Editing a minibinder against a Sphingobium 2'-5' RNA ligase

The target is a 2'-5' RNA ligase from Sphingobium: MSLDAPPQPLAHRWFFALKPDAITARRTHAFAEQVLGERGLLPPEHHHVTLALTADFEREPPGLVAALLRAGDAVTAAPFDLLLDQLSGSARTVALRPAHAVPPLRDLQRRIVAAMTAQGITLRPDWSFSPHETLCYRKGAPFQRPVEGFRWAVDTFALVHSFVGRSRHETLRQWPLRPAEDPQGRLL

The starting binder is: MSSEEVSELMIKLEDAIDAVEAAKAEMIRTGKYSEEIEEKLDELMDDYDALFDVIDELSEEEFEKYKKTLDKATKLLVEVYSDLYGV

In silico complex, binder last:
């Protein structure tokens, strides 16, 4: 073992996510600071909405990243707006969520899961899609309340490698979303 | 709140930081998840919250004295919560 080898994480996890651009992330962080205070805030660069994820692996399985990249390459979906206009707390987190169903988001999520399944990728057991952008960690009573919110112009999605235990995320690739094509293959 | 009471809260916070760091280091060393990290993280959050509930009562001198420890606790909480619950 080389003395120069990086430390091993507890696990490797990969997930597909929406990531805000830097300006949106900073504005959302400033909102969180104003509404929630400075306690336990995630830094802007950690903000995201998880769409789908793998199980945790002690070691990177051979071929998994290539399969994940092929899955991402196969996904087509139109861009859309995502309005995060509900602030909600659980026992340990506070997050922004859409107050109402967002069909294009659900469609994108379903397409990503289908593409992962087509590549033989095992999805994380006992995880279900509930779109949210975590703002902070804290203990508290659950709550929900409307807020004016933040509108994301969603035109990309990303594959992220999480080094569990090292609190490190590495974006492996981003894909653009494209306008829908008509049935004859022309752009709409 | 008295200066002695704040100092006691800070001692508890420092001990909780050390406990979480030790549990995290052990998990990294063994490569195995342990419920101990969740227990220690909950204790750290409790002590962190207790201090933040009185933070506006601190003198400027007290705040400067404790700011490094508060920043360390914040960073550690976000890192470990993200690893455990951030999906």
């Amino acid at each position: 073992m080389s003395l120069d080898a990086p430390p091993q994480p507890l696990a490797h996890r990969w997930f597909f996510a929406l990531k805000p651009d830097a300006i949106t992330a900073r504005r959302t962080h400033a909102f969180a600071e104003q509404v929630l205070g400075e306690r336990g805030l995630l830094p802007p660069e950690h903000h995201h909405v998880t769409l789908a994820l793998t199980a945790d692996f002690e070691r990177e399985p051979p071929g998994l990243v290539a399969a994940l990249l092929r899955a991402g390459d196969a996904v087509t979906a139109a861009p859309f707006d995502l309005l995060l206009d509900q602030l909600s707390g659980s026992a340990r987190t506070v997050a922004l969520r859409p107050a109402h169903a967002v069909p294009p988001l659900r469609d994108l999520q379903r397409r990503i899961v289908a593409a992962m399944t087509a590549q033989g990728i095992t999805l994380r057991p006992d995880w279900s899609f509930s779109p949210h952008e975590t703002l902070c960690y804290r203990k508290g009573a659950p709550f929900q309340r409307p807020v004016e919110g933040f509108r994301w112009a969603v035109d990309t999605f990303a594959l992220v490698h999480s080094f569990v235990g090292r609190s490190r995320h590495e974006t492996l690739r981003q894909w653009p979303l494209r306008p829908a094509e008509d049935p004859q293959g022309r752009l709409l | 709140m008295s200066s002695e009471e704040v100092s006691e809260l800070m001692i508890k916070l420092e001990d909780a930081i050390d406990a979480v760091e030790a549990a995290k280091a052990e998990m990294i060393r063994t490569g195995k998840y342990s419920e101990e990290i969740e227990e220690k993280l909950d204790e750290l959050m409790d002590d962190y919250d207790a201090l933040f509930d009185v933070i506006d009562e601190l003198s400027e001198e007290e705040f400067e004295k404790y700011k490094k420890t508060l920043d360390k606790a914040t960073k550690l909480l976000v890192e470990v919560y993200s690893d455990l619950y951030g999906v």

Every structure and outcome here is a model's prediction, plausible but untested by experiment.

With proline in place of Glu79, in its third helix, does the binder hold the target more or less avidly? Apparently neither; predicted binding is about the same. Proline removes a negative charge and tends to disrupt a helix, but the model cannot place either version reliably on the target, so there are no contacts to compare. The starting design remains the incumbent, the best so far.

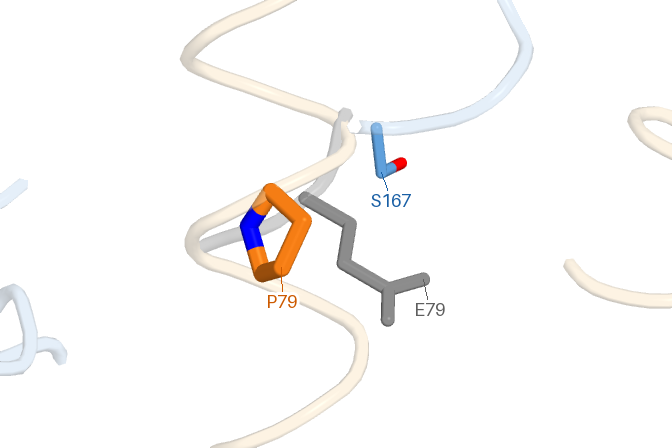
Proline in place of Glu79 with target Ser167, showing the old side chain in gray, the new in orange and the target in blue. The close-ups each come from a single predicted structure, whose polar contacts are dashed; the description keeps to bonds found in a majority of the models.

Does predicted binding stay unchanged with tyrosine in place of Lys24 in the first helix, plus glutamine in place of Glu79 and asparagine in place of Asp83 in the third? No, it goes down. Three charges disappear together, and with the docking still uncertain, no single edit can be blamed. None is kept.

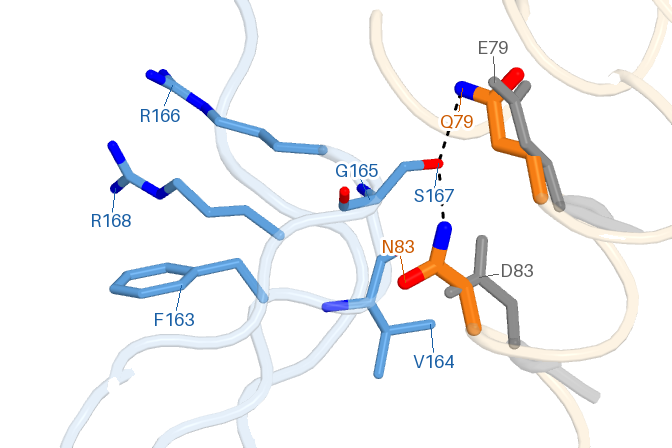
Asparagine in place of Asp83 and glutamine in place of Glu79, with target residues Phe163 to Arg168.

How would you characterise the effect of asparagine in place of Asp83 alone? Impaired binding, the model predicts. The amide keeps nearly the same shape while dropping the charge, so the charge may matter, though there is no dependable complex to show why. This edit could account for some of the previous decline, and Asp83 stays.

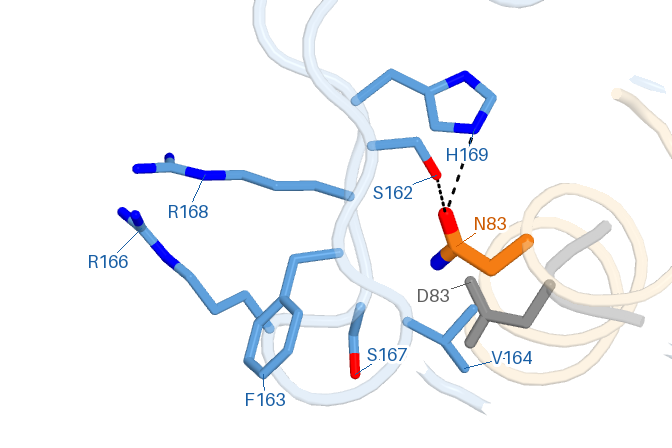
Asparagine in place of Asp83, with target residues including Phe163, Val164, Arg166 and Ser167.

Which word fits predicted binding with methionine in place of Asp83, stronger or weaker? Weaker. Methionine is flexible, hydrophobic and comfortable in a helix, yet it too leaves the binder without a clear position on the target. It is dropped.

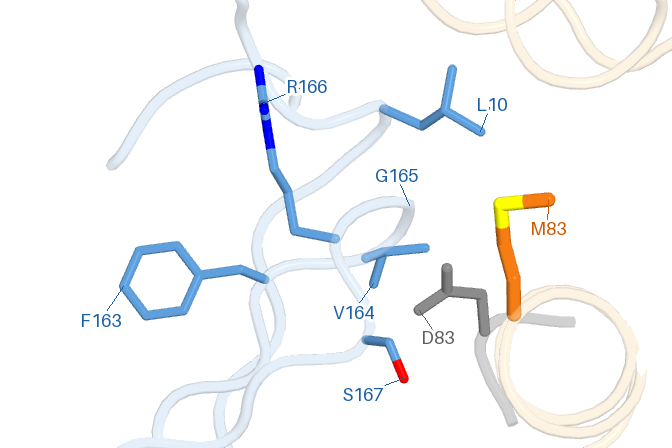
Methionine in place of Asp83, with target Leu10 and Phe163 to Ser167.

Does binding improve on the incumbent with methionine in place of Ile28, leucine in place of Asp46 and glutamate in place of Val78? No, it is predicted to decline. One edit falls in each helix: the first swaps hydrophobic side chains, the second removes a charge and the third adds one. No trustworthy contacts separate their effects, and all are discarded.

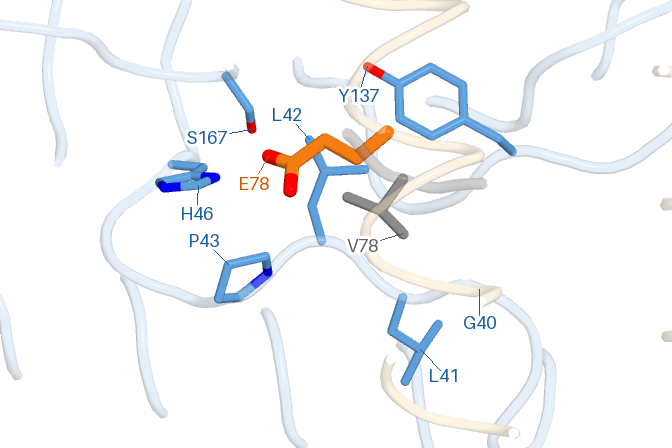
Glutamate in place of Val78, with target residues including Gly40, Leu42, His46 and Tyr137.

With lysine in place of Val87, at the tip of the binder's C-terminal tail, is binding more or less avid? Less avid, the model suggests. A small hydrophobic side chain becomes long and positively charged, and the docking remains unresolved. The incumbent keeps its valine.

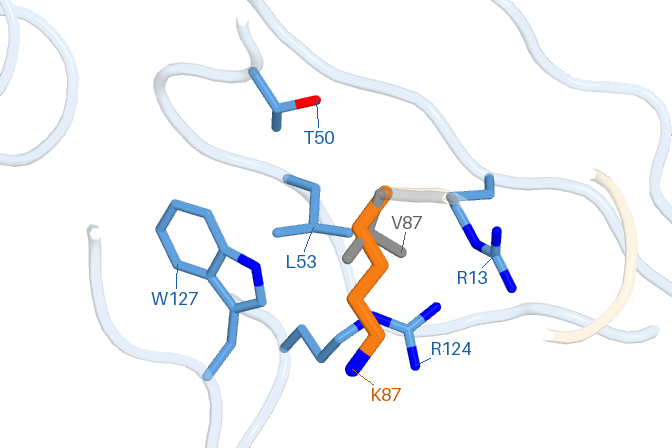
Lysine in place of Val87, with target Arg13, Thr50, Leu53, Arg124 and Trp127.

Does proline in place of Asp83 leave binding unchanged? No, predicted binding goes down. Proline lacks the backbone NH that a helix uses for hydrogen bonding, but since asparagine and methionine also fall short, losing aspartate may be explanation enough. The edit is set aside.

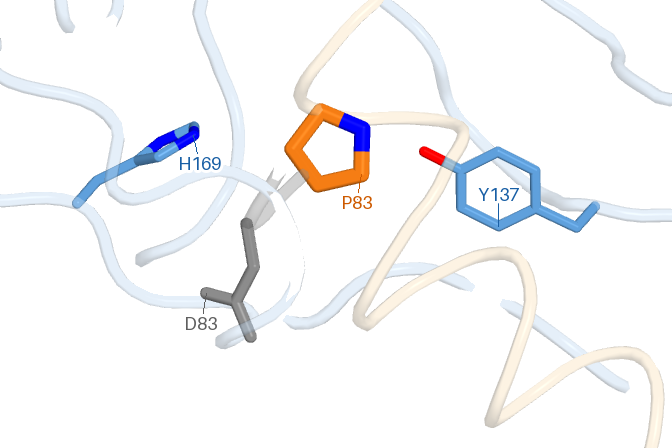
Proline in place of Asp83, with target Tyr137 and His169 and the old binder superposed on the new pose.

How would you describe the outcome of tyrosine in place of Asp42, in the second helix? Impaired binding, as modelled. A compact acid gives way to a large neutral ring. Neither version settles convincingly on the target, so the cause is unclear, and Asp42 is retained.

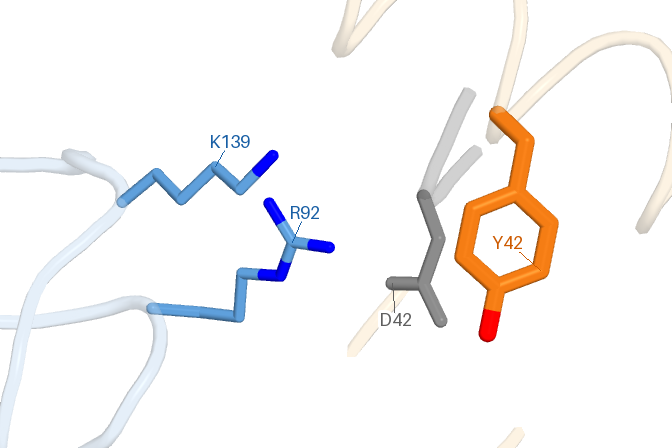
Tyrosine in place of Asp42, with target Arg92 and Lys139.

Is binding stronger or weaker with leucine in place of Asp49, further along that helix? Weaker, by prediction. Leucine suits a helix well, but its side chain can make neither salt bridges nor hydrogen bonds. Any lost partner is hidden by the uncertain docking, and the incumbent stands.

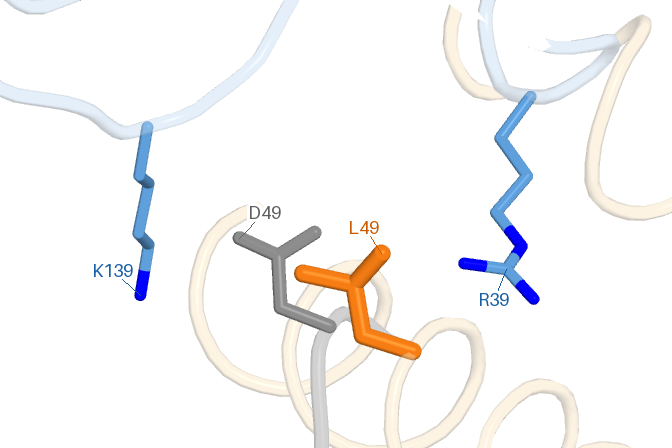
Leucine in place of Asp49, with target Arg39 and Lys139.

Can you tell whether binding improves with lysine in place of Met45, glutamine in place of Tyr85 and tyrosine in place of Gly86? It does not; computed binding declines. The second and third helices each lose a largely hydrophobic side chain, and the tail loses a flexible glycine. Without a reliable complex these effects cannot be untangled, and none carries forward.

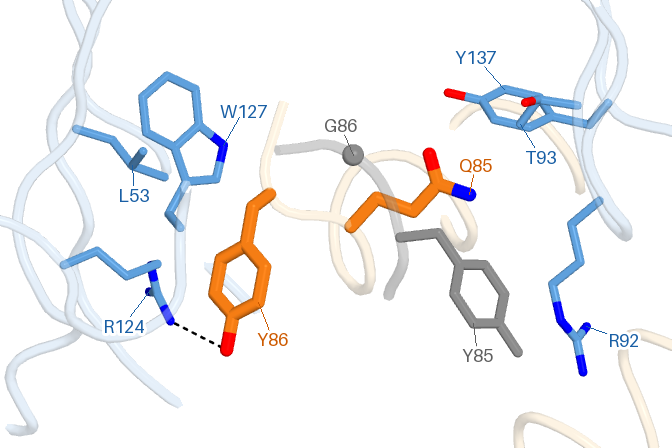
Tyrosine in place of Gly86 and glutamine in place of Tyr85, with target residues including Leu53, Arg92, Trp127 and Tyr137 and the old binder superposed on the new pose.

With tyrosine in place of Asp83, does the binder bind more or less avidly? Less avidly, the model indicates, and again no firm placement emerges. An amide, a hydrophobic chain, a proline and an aromatic ring have now all fared worse than aspartate. Each removes the negative charge, a possible common cause. The starting design is still the incumbent.

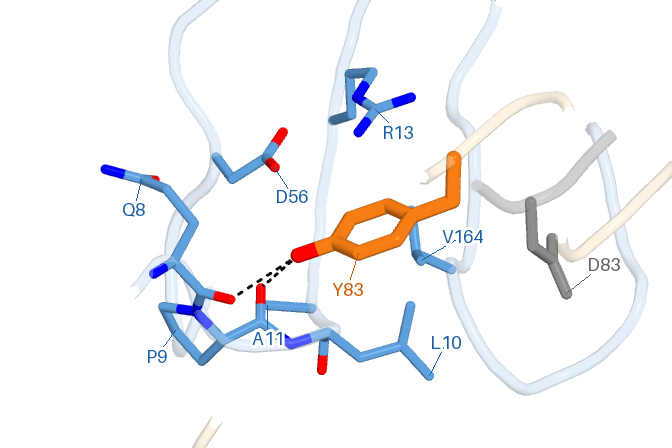
Tyrosine in place of Asp83, with target residues including Gln8, Leu10, Arg13 and Val164.

Does phenylalanine in place of Val87 leave binding unchanged? No, predicted binding goes up. Where the valine version had no definite placement, the model now docks the binder with the new ring against target Leu53, Arg124 and Trp127. An aromatic ring suits such company, since it can lie against leucine, another ring or the flat end of an arginine. Lysine fared worse here, so the site seems to want hydrophobic bulk rather than mere length. This design becomes the incumbent.

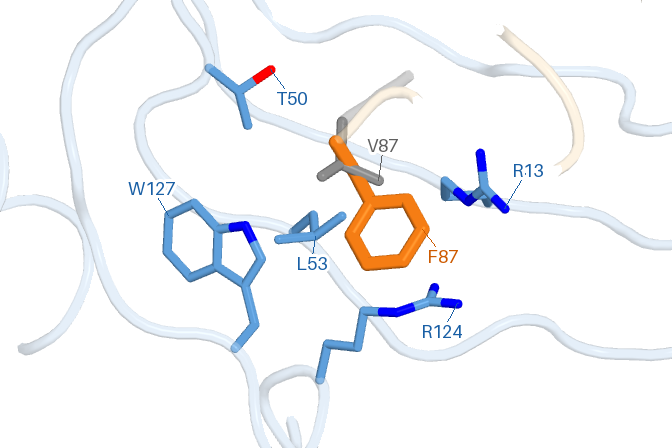
Phenylalanine in place of Val87, with target Arg13, Thr50, Leu53, Arg124 and Trp127.

How would you characterise the effect of tyrosine in place of Ser82, in the third helix? Greatly improved binding, the model predicts. The serine touches only target Tyr137, whereas tyrosine keeps that contact and reaches His46, His48 and His169. A ring with a polar tip probably fills space among these polar aromatic residues that serine leaves empty. Elsewhere, binder Lys24 gains a hydrogen bond to target Ser167, while binder Met45 and Asp46 meet target Arg92 and Lys139 respectively. Tyr82 joins Phe87 in the incumbent.

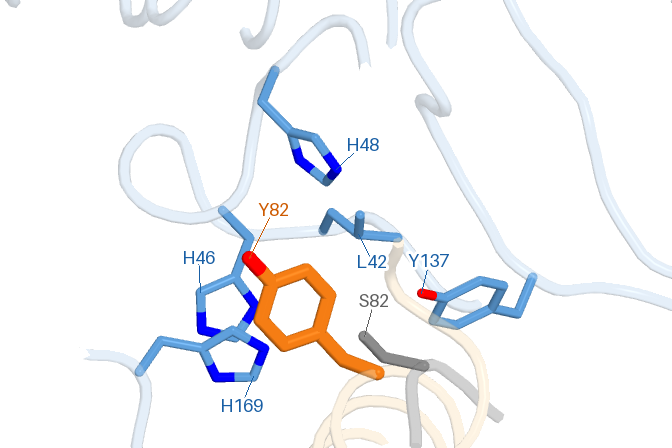
Tyrosine in place of Ser82, with target Leu42, His46, His48, Tyr137 and His169.

Which word fits binding with phenylalanine in place of Met45, in the second helix, stronger or weaker? Stronger, according to the model. Both side chains rest against target Arg92, Tyr137, Arg138 and Lys139, and binder Asp46 actually loses its contact with Lys139, so the contacts alone do not explain the gain. Perhaps a rigid, flat ring fits the tyrosine and the long basic side chains better than flexible methionine does. Phe45 is carried forward.

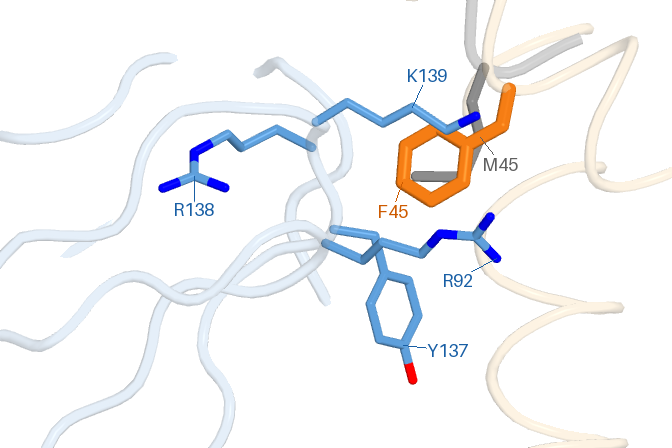
Phenylalanine in place of Met45, with target Arg92, Tyr137, Arg138 and Lys139.

Compared with the incumbent, does alanine in place of Asp49 improve binding? No, predicted binding declines. The aspartate forms a salt bridge with target Arg39, hydrogen bonds to the backbone of Lys139 and lies against Arg138 and Lys139; alanine only grazes Lys139. Binder Asp42 and Asp53 also lose their salt bridges to target Lys139 and Arg39, and binder Tyr81 parts from target Arg92.

New contacts from binder Leu77 to target Tyr137 and binder Tyr82 to target Leu42 apparently do not compensate. Together with the earlier leucine result, this suggests that the basic patch wants an acid here. Asp49 stays.

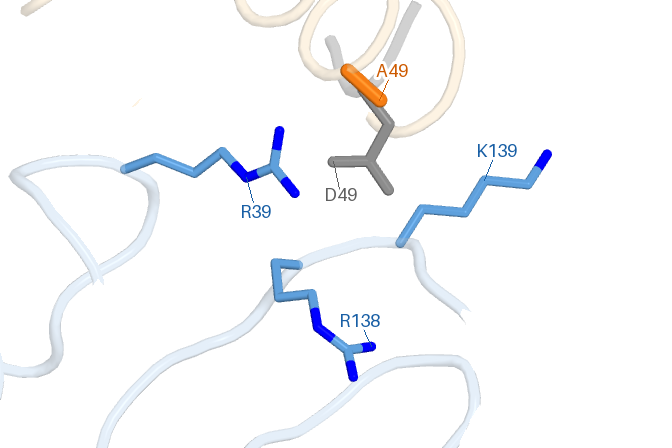
Alanine in place of Asp49, with target Arg39, Arg138 and Lys139.

With phenylalanine in place of Tyr48, also in the second helix, is binding more or less avid? Far less avid, the model predicts. Both rings lie against target Arg39, but only tyrosine has the hydroxyl that hydrogen bonds to the backbone of target Gly40. Neighbouring binder Asp49 also loses its bond to the backbone of target Lys139. Although binder Tyr82 gains a contact with target Leu42 and a hydrogen bond to His169, the hydroxyl of Tyr48 seems to matter more, perhaps by fixing the helix in position. The incumbent keeps Tyr48.

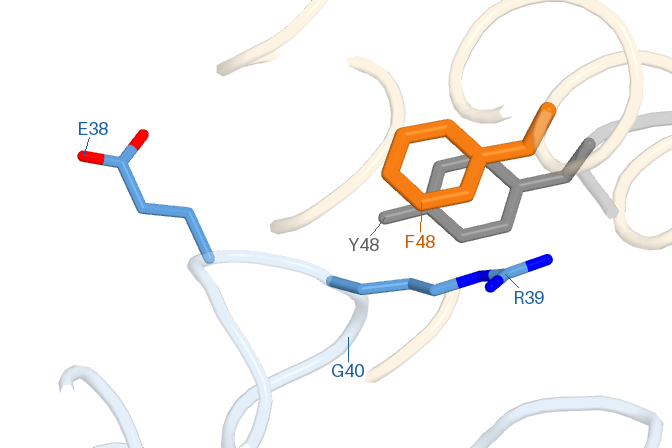
Phenylalanine in place of Tyr48, with target Glu38, Arg39 and Gly40.

Is binding unchanged with tyrosine in place of Lys24 and glutamine in place of Ile28 in the first helix, plus tyrosine in place of Lys32 in the following loop? No, predicted binding goes up. Tyr24 trades the lysine's hydrogen bond to target Ser167 for packing against Gly165. Where Ile28 leaned on target Arg166, Gln28 touches Gly165, hydrogen bonds to its backbone and uses its own backbone to bond with Arg166. Lys32 only brushed target Leu10, while Tyr32 lies along Pro7, Gln8 and Pro9, where prolines offer good surfaces for an aromatic ring.

Binder Gly31 and Tyr33 also pair backbone to backbone with target Leu10 and Gln8 respectively, and Tyr33 rests against Gln8. These gains plausibly outweigh the loss of binder Glu79's contact with target Ser167 and binder Leu84's backbone bond to target Arg13. No edit earns the credit alone, and Tyr24 appeared earlier in a combination that fared worse. All three are kept.

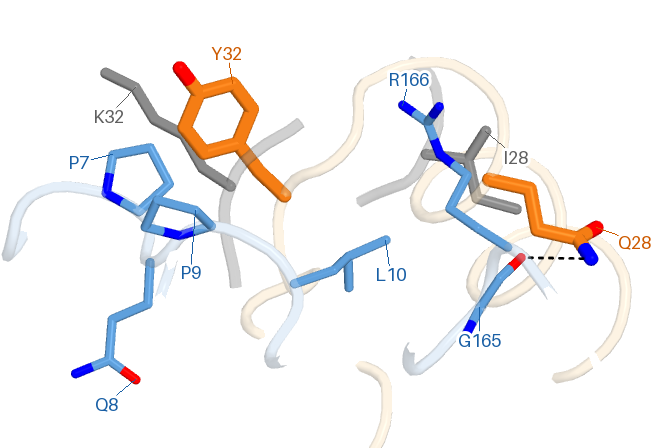
Glutamine in place of Ile28 and tyrosine in place of Lys32, with target Pro7 to Leu10, Gly165 and Arg166.

This incumbent is the best design overall, with a confidently modelled interface and far better predicted binding than the start. It carries Tyr24, Gln28, Tyr32, Phe45, Tyr82 and Phe87: MSSEEVSELMIKLEDAIDAVEAAYAEMQRTGYYSEEIEEKLDELFDDYDALFDVIDELSEEEFEKYKKTLDKATKLLVEVYYDLYGF

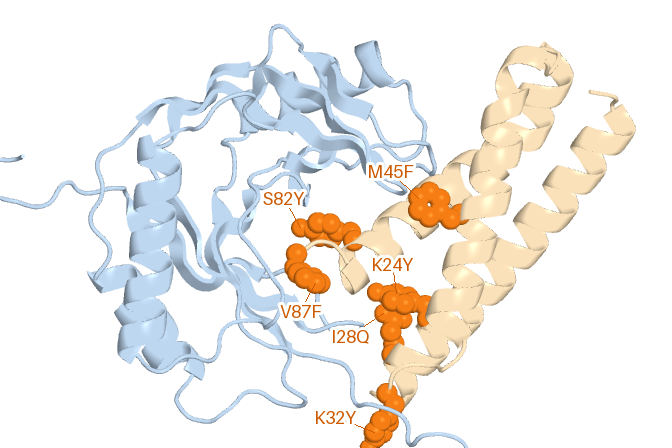
The final complex, with the target in pale blue, the binder in pale orange and side chains that differ from the start as orange spheres.

So what does this target want from a binder? The predictions favor aromatic rings at three binder positions: tyrosine at 82 among the target's histidines and Tyr137, phenylalanine at 45 beside Arg92 and Tyr137 to Lys139, and phenylalanine at 87, which ends up against Arg13, Phe15, Leu53 and Arg124. They favor an acidic second helix, with Asp42, Asp46, Asp49 and Asp53 pairing with the basic patch of target Arg39, Arg92 and Lys139.

They also favor hydrogen bonds to the target's backbone, from binder Tyr48 to Gly40, Asp49 to Lys139, and Asp83 and Gln28 to Gly165. Binder Tyr24, Gln28 and Tyr32 are supported as a group, lying against the target's loop around Gly165 and its N-terminal stretch. The predictions advise against removing the acid at binder position 42, 49 or 83, putting lysine at 87 and, especially, taking the hydroxyl from Tyr48.